# Side-chain swaps in a minibinder against a TfoX N-terminal domain protein

The target is a TfoX N-terminal domain-containing protein from Euzebya.

Target sequence: MGEKGARLTADATARAEQLVEEWQPLGPVTSKKMFGGHGIFHDGSMFGMVDSKADVFLKARGEDSRVFEDAGSTKHGRMPYWSVPPTVADDEALLREWAQHAIDGIDR

Starting binder: SDIEEYLDYIEYVIKKHPDVDPELKAKLIKLANKVKDILYSEDFDEDTYEKFFNIGFRLSDALDEFLEEVEKNQ

Predicted complex (target, then binder):
């Protein structure tokens, strides 16, 4: 798995770079490597994540997680990060709306 | 899990490259062990959660540094 493990992280990097570019209208969005994937930040606060398989997760706590649960999303382990369903993840405008909601709830 | 697969990859990389600077190897092992400790902990709160991500960023940096040294030795 040594050299071949890098192939999965390349997909995650490409996805993270894409989201950072597409999400600039939401404010200063940046990314940083983590666990073979990337954490996604707005103005220095993490609100999203791309895992090593290039799957997108968004932060949601308490009542904010309900929209994810209703959509059939799953929580990333014991962390308040929820998978984005494929129909949302594949729709740039809709994903940006979900990302904006995650940003709005960062401190909740 | 995705994180456990990442930790397995780190163990593999360390074993594959025994000639890398022992200090880089030790740093990588130490950070990987911290991740394991938190991953198997039943105690999660705001501080533990944030520390877990911070260790994750540091682990990724340490792995990059290790692999850069591997590249220099080739």
């Amino acid at each position: 798995m040594g050299e071949k493990g890098a192939r999965l992280t390349a997909d995650a990097t490409a996805r993270a770079e894409q989201l950072v570019e597409e999400w600039q209208p939401l404010g200063p969005v940046t990314s940083k490597k983590m666990f073979g994937g990337h954490g996604i930040f707005h103005d220095g606060s993490m609100f999203g994540m791309v895992d090593s398989k290039a799957d997108v997760f968004l932060k949601a706590r308490g009542e904010d997680s309900r929209v994810f649960e209703d959509a059939g999303s799953t929580k990333h382990g014991r962390m308040p990060y929820w998978s984005v369903p494929p129909t949302v993840a594949d729709d740039e405008a809709l994903l940006r709306e979900w990302a904006q909601h995650a940003i709005d709830g960062i401190d909740r | 899990s995705d994180i456990e697969e990442y930790l397995d990859y780190i163990e593999y990389v360390i074993k594959k490259h025994p000639d890398v600077d022992p200090e880089l190897k030790a740093k990588l092992i130490k950070l990987a062990n911290k991740v394991k400790d938190i991953l198997y902990s039943e105690d999660f709160d705001e501080d533990t959660y944030e520390k877990f991500f911070n260790i994750g960023f540091r682990l990724s940096d340490a792995l990059d540094e290790f692999l850069e040294e591997v590249e220099k030795n080739q």

Every structure here is modelled, and every gain, loss or neutral effect is a computational estimate rather than a measurement.

## Round 1

The starting design is the first baseline, and it receives F44→M/E46→A/F52→P. The binder's loop residue F44 rests on target R78. In helix 3, E46 forms a salt bridge with target R61, and F52 lies against target F35 and M79.

The predicted effect is strongly negative, and no reliable complex emerges. Proline probably disrupts the helix, while alanine cannot form the salt bridge, but their effects cannot be separated.

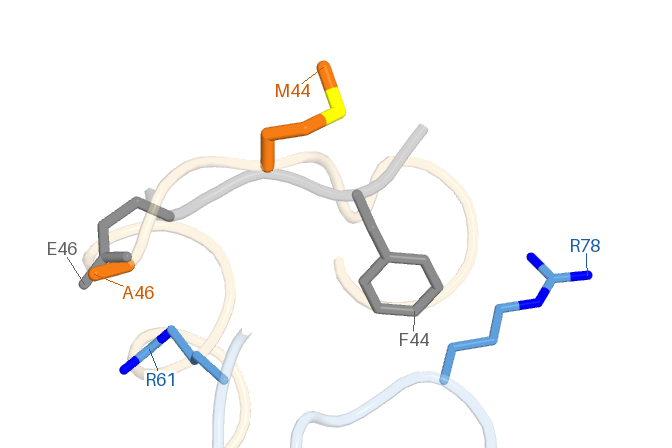
E46→A and F44→M near target R61 and R78, with old side chains gray, new ones orange and target residues blue. The close-ups each come from a single predicted structure, whose polar contacts are dashed; the text counts only contacts that most of the models share.

## Round 2

Next comes V35→Y/Y49→F/F53→Y. Binder V35, in helix 2, touches target F35. In helix 3, Y49 covers target M79, P80 and Y81, and F53 meets target M34, M46, M79 and Y81.

Computed binding goes down sharply, leaving the binder's placement uncertain. Tyrosine may be too bulky at 35, or its hydroxyl may be unwelcome among the methionines around 53.

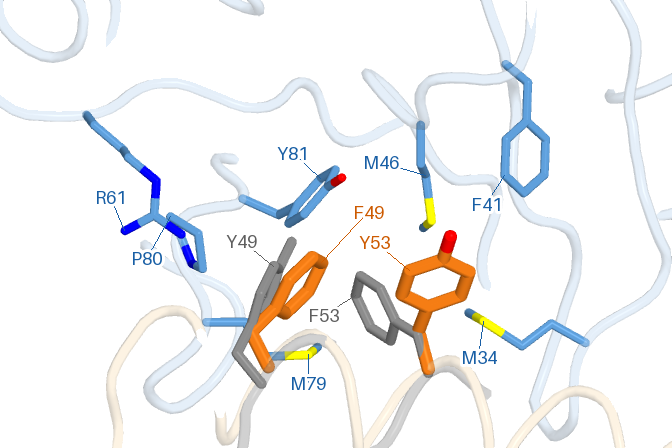
F53→Y and Y49→F with target M34, M46, M79, P80 and Y81.

## Round 3

The swaps are Y9→W/F57→Y. Binder Y9, in helix 1, touches target M1 and G2, while F57, in helix 3, lies across target K32, K33, M34 and F41.

Predicted binding is weaker. W9 finds no lasting partner, Y57 loses target K33, and binder S60 loses its hydrogen bond to the target F35 backbone. The added hydroxyl may shift helix 3, though the lost packing at 9 could also matter.

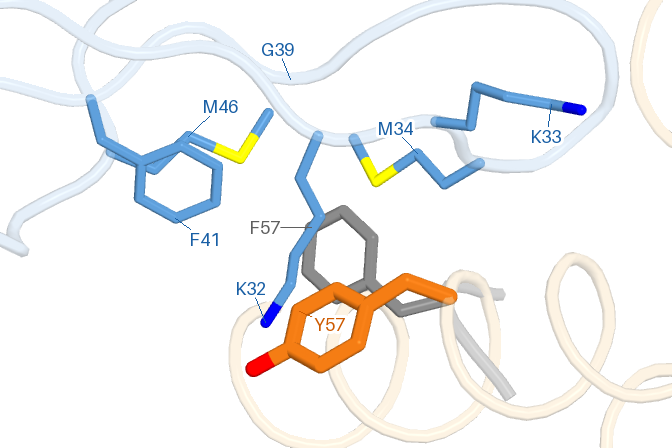
F57→Y beside target K32, K33, M34 and F41.

## Round 4

This round tests Y6→W/E42→D. Binder Y6, in helix 1, sits on target F35 and G36, and the loop residue E42 only grazes target R78.

The predicted effect is neutral, so the baseline stays. W6 covers the same residues, suggesting that either large ring suits the surface exposed by the glycine, and D42 has no stable contact. Binder D47 gains a salt bridge to target R61 as binder D2 loses one to target K53.

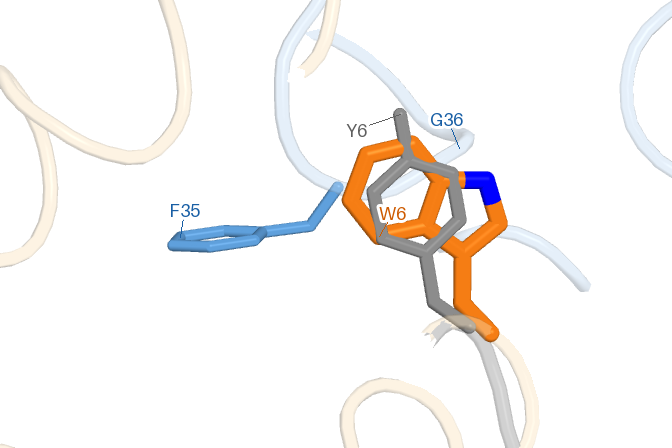
Y6→W over target F35 and G36.

## Round 5

Here the binder takes Y6→N/S41→E/F57→Y. Y6 covers target F35 and G36, the loop residue S41 brushes target R78, and F57 spans target K32 to M34 and F41.

Predicted binding is much weaker, with no dependable pose. Y57 also featured in the milder decline of round 3, so losing the ring at 6 may add to the damage, although E41 cannot be excluded.

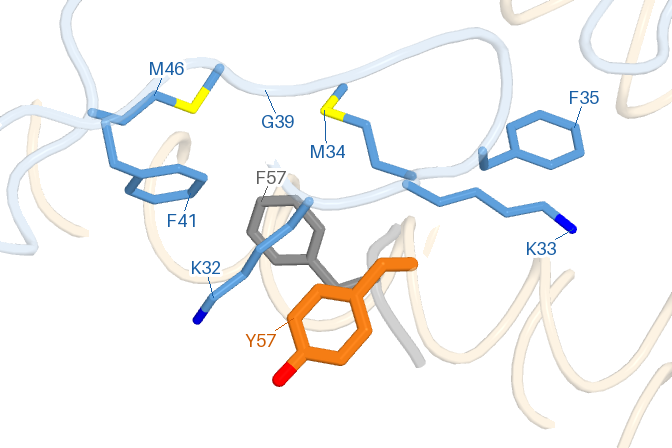
F57→Y with target K32, K33, M34, F35 and F41.

## Round 6

The pair is D2→T/S60→T. Binder D2, in helix 1, hydrogen-bonds to target S52 and pairs with K53, but also lies against the like-charged target D51. Binder S60, in helix 3, touches target K33 and hydrogen-bonds to the F35 backbone.

Computed binding goes up, and this design becomes the baseline. T2 simply rests on target K53, while T60 keeps the hydrogen bond and adds packing on target M34. Relief of charge repulsion and threonine's extra methyl group are both plausible contributors.

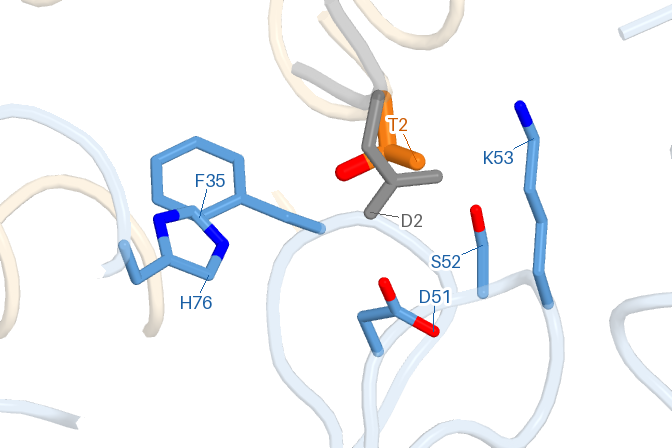
D2→T near target D51, S52 and K53.

## Round 7

The swaps I10→V/Y40→N fall in binder helices 1 and 2, where neither residue holds a steady contact with the target.

Computed binding is essentially unchanged, and the baseline stands. The replacements also stay clear of the target, which probably explains the indifference.

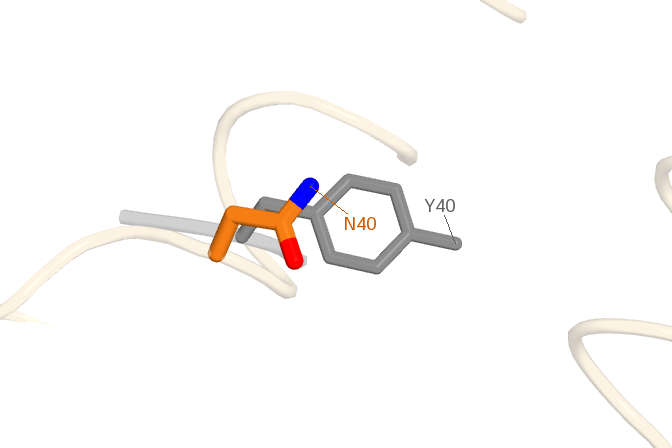
Y40→N, with no target residue near enough to draw.

## Round 8

Now the binder receives L39→K/F53→L/F57→I. L39, in helix 2, hydrogen-bonds through its backbone to target R78. F53 meets target M34, M46, M79 and Y81, and F57 meets target K32 to M34 and F41.

The predicted effect is positive, and all three swaps enter the baseline. K39 keeps the backbone bond, L53 keeps the same partners, and I57 gives up only target K33. Binder Y49 now also touches target K59. Smaller aliphatic side chains may seat helix 3 more snugly around target M34, though no swap is tested alone.

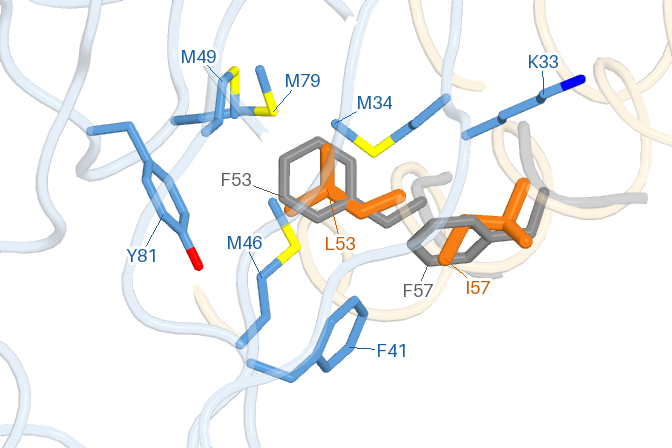
F53→L and F57→I against target M34, F41, M46, M79 and Y81.

## Round 9

This round makes F44→L/E50→K. In the baseline, binder F44 rests on target R78 and M79, and E50, in helix 3, forms a salt bridge with target K59.

Computed binding drops steeply. K50 loses its partner, and L44 loses target M79 despite making backbone hydrogen bonds to target R61 and R78. Placing a positive charge near the target's lysine is a likely cost, perhaps compounded by the missing ring.

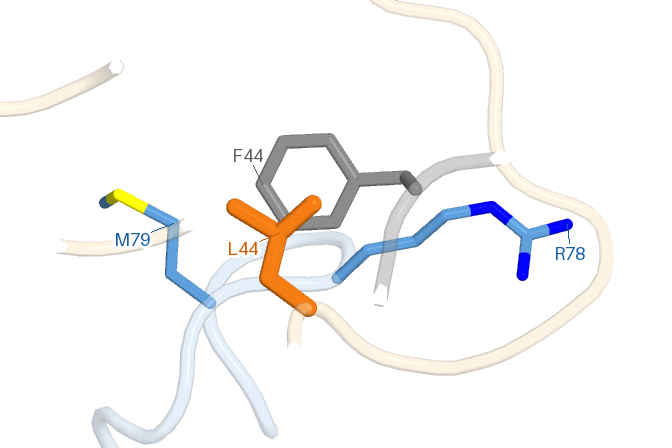
F44→L beside target R78 and M79, with the old binder laid onto the new pose.

## Round 10

The next pair is I38→Q/I57→L. Binder I38, in helix 2, scarcely reaches target R78, whereas I57 touches target K32, M34 and F41.

Predicted binding is weaker. Q38 remains peripheral, and L57 retains only target M34. Leucine and isoleucine are the same size, so branching may matter here, although glutamine could also disturb the binder's own packing.

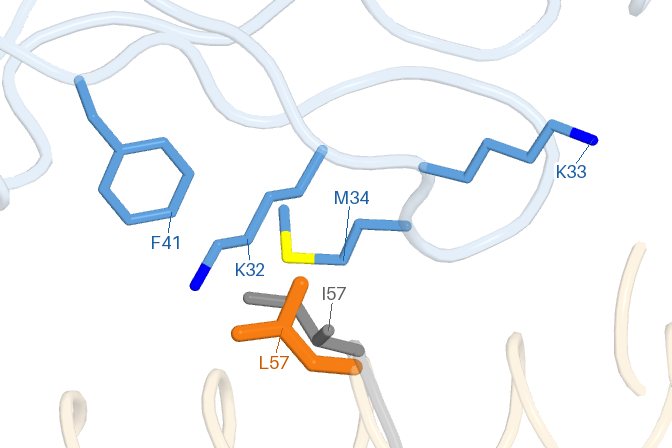
I57→L near target K32, K33, M34 and F41.

## Round 11

The binder takes F44→N/L53→H/G56→R. F44 lies on target R78 and M79, L53 sits among target M34, M46, M79 and Y81, and G56, in helix 3, lightly touches target M34 and F35.

The predicted effect is heavily negative, and the complex cannot be placed with confidence. Polar groups replace hydrophobic ones, and arginine probably lacks room where glycine allowed a close approach.

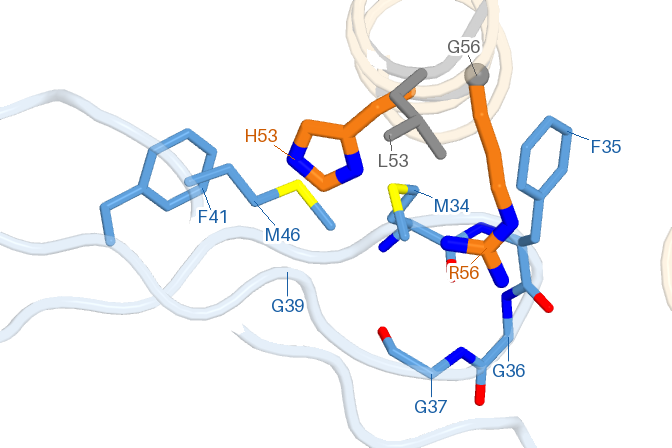
L53→H and G56→R near target M34, F35, F41 and M46, with the variant laid onto the earlier design's pose.

## Round 12

The swaps E46→D/Y49→M/I57→F all lie in helix 3. Binder E46 pairs with target R61. Y49 hydrogen-bonds to target K59 and touches K59, P80 and Y81, while I57 meets target K32, M34 and F41.

Computed binding goes down. D46 and F57 keep their predecessors' partners, M49 trades target K59 for M79, and binder L53 loses target M79 and Y81. Restoring the ring at 57 may undo some of the fit gained in round 8, but the contacts identify no single cause.

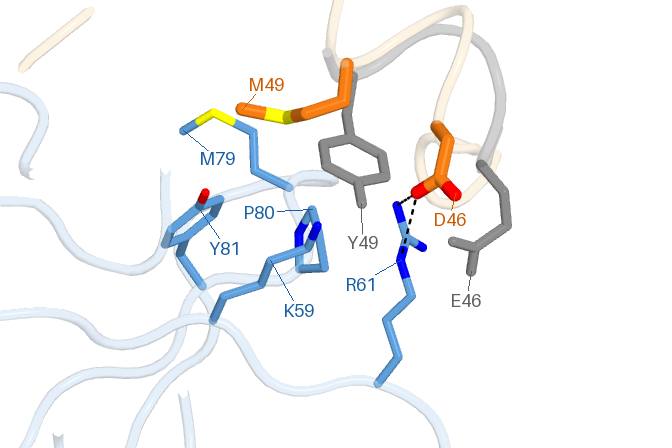
Y49→M and E46→D with target K59, R61, M79, P80 and Y81.

## Round 13

This round combines Y6→V/E50→D/D64→N. Binder Y6 covers target F35 and G36. In helix 3, E50 and D64 form salt bridges with target K59 and K33, respectively.

Predicted binding is far weaker. V6 no longer reaches target G36, and neutral N64 hardly touches target K33. D50 keeps its bridge, but binder E46 switches from target R61 to K75. Reduced coverage at 6 and the lost charge at 64 are likely contributors.

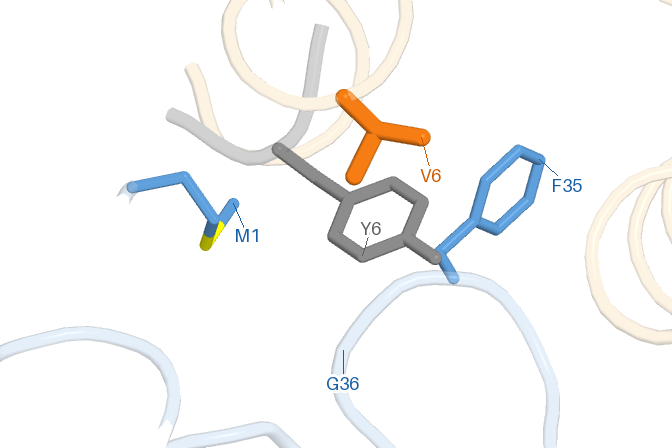
Y6→V near target M1, F35 and G36.

## Round 14

The swaps are Y9→K/S41→E/F44→W. Binder Y9 now only skims target M1, S41 makes a backbone hydrogen bond to target R78, and F44 rests on target R78 and M79.

The predicted effect is negative. K9 and E41 behave like their predecessors, but W44 loses target M79, and binder Y49 loses its hydrogen bond to target K59. The larger ring may fit this loop position less well.

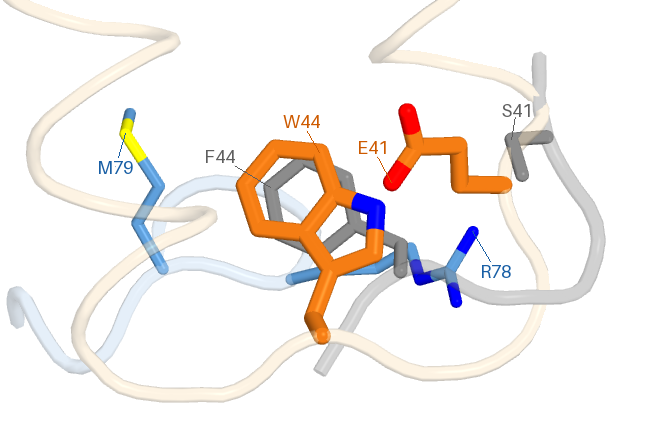
F44→W and S41→E beside target R78 and M79.

## Round 15

Here the binder receives A32→L/Y40→E/Y49→M. In helix 2, A32 has no lasting target contact and Y40 grazes target R78. Y49 engages target K59, P80 and Y81.

Predicted binding is stronger, making this the new baseline. M49 lies along target M79, P80 and Y81, and binder E46 gains a salt bridge to target K59, although binder L53 loses target Y81. L32 stays off the interface and E40 remains marginal. Because M49 also appeared in the weaker design of round 12, its value is uncertain. L32 might firm up the binder's fold, and E40 might complement the positive charge of target R78.

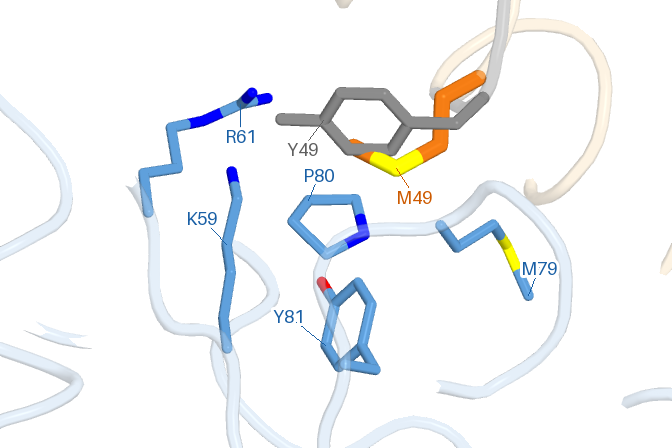
Y49→M with target K59, R61, M79, P80 and Y81.

## Round 16

The pair is F44→I/L53→I. Binder F44 touches target R78 and M79, and L53 touches target M34, M46 and M79.

Computed binding falls. Both new residues lose target M79, with I53 reaching target F41 instead. Isoleucine branches close to the backbone, which may leave it poorly shaped to cover that methionine from either position.

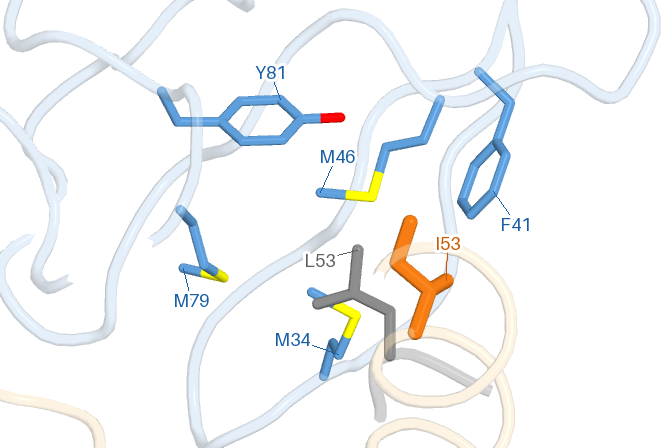
L53→I among target M34, F41, M46, M79 and Y81.

## Round 17

The swaps are K39→Y/F44→Y/E71→F. Binder K39 bonds through its backbone to target R78, F44 rests on target R78 and M79, and E71, in helix 3, lies away from the interface.

The predicted effect is negative. Y39 keeps the backbone bond and F71 finds no partner, but Y44 loses target R78 and binder L53 loses target M79. The added hydroxyl may reposition the ring, though the other swaps could contribute.

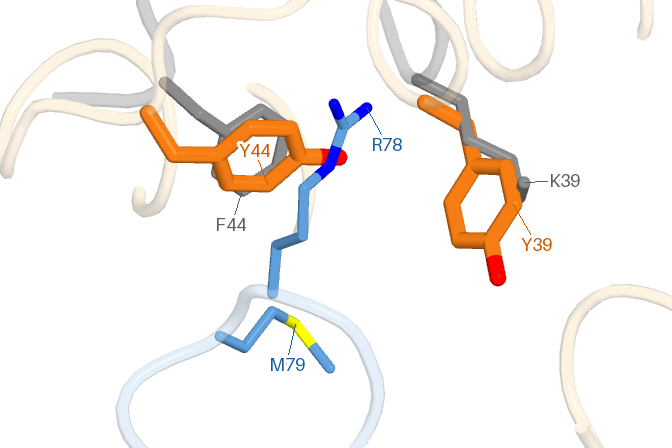
F44→Y and K39→Y near target R78 and M79.

## The resulting design

The best design is that of round 15, carrying D2→T/A32→L/L39→K/Y40→E/Y49→M/F53→L/F57→I/S60→T. Its predicted binding is much stronger than that of the start, and its interface is modelled with confidence.

Final binder: STIEEYLDYIEYVIKKHPDVDPELKAKLIKLLNKVKDIKESEDFDEDTMEKFLNIGIRLTDALDEFLEEVEKNQ

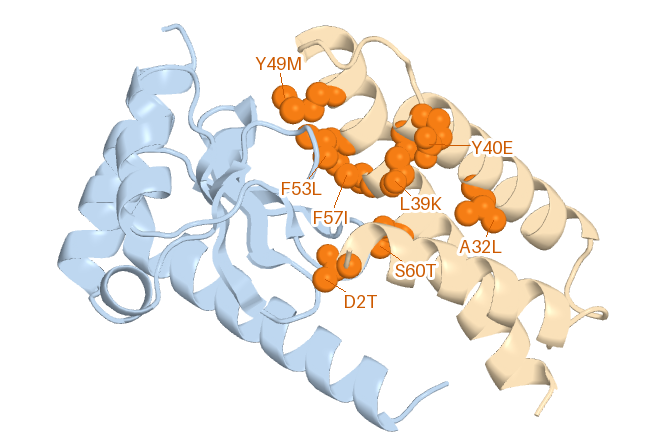
The final complex, with the target pale blue, the binder pale orange and side chains that differ from the start as orange spheres.

## What this target wants from a binder

The predictions favor a hydrophobic face on binder helix 3, with M49, F52, L53 and I57 covering target M34, F35, M46 and M79 to Y81. Leucine at 53 and isoleucine at 57 are the preferred combination. Beside them, binder T60 both packs and hydrogen-bonds to the target F35 backbone.

Target F35 is also enclosed by binder I3, V35 and a large aromatic at 6, either tyrosine or tryptophan. Phenylalanine is favored at binder 44, against target R78 and M79: every design replacing it has weaker computed binding, though each carries other swaps too. Binder 39 and 41 hold target R78 through backbone bonds that survive side-chain changes.

At the rim, the predictions favor acids at binder 46, 50 and 64, toward target R61, K59 and K33, and neutral threonine at 2, near target D51. They disfavor proline within helix 3, polar groups at 53, bulk at 56, small residues at 6 and a positive charge at 50, each inferred from swaps made in combination.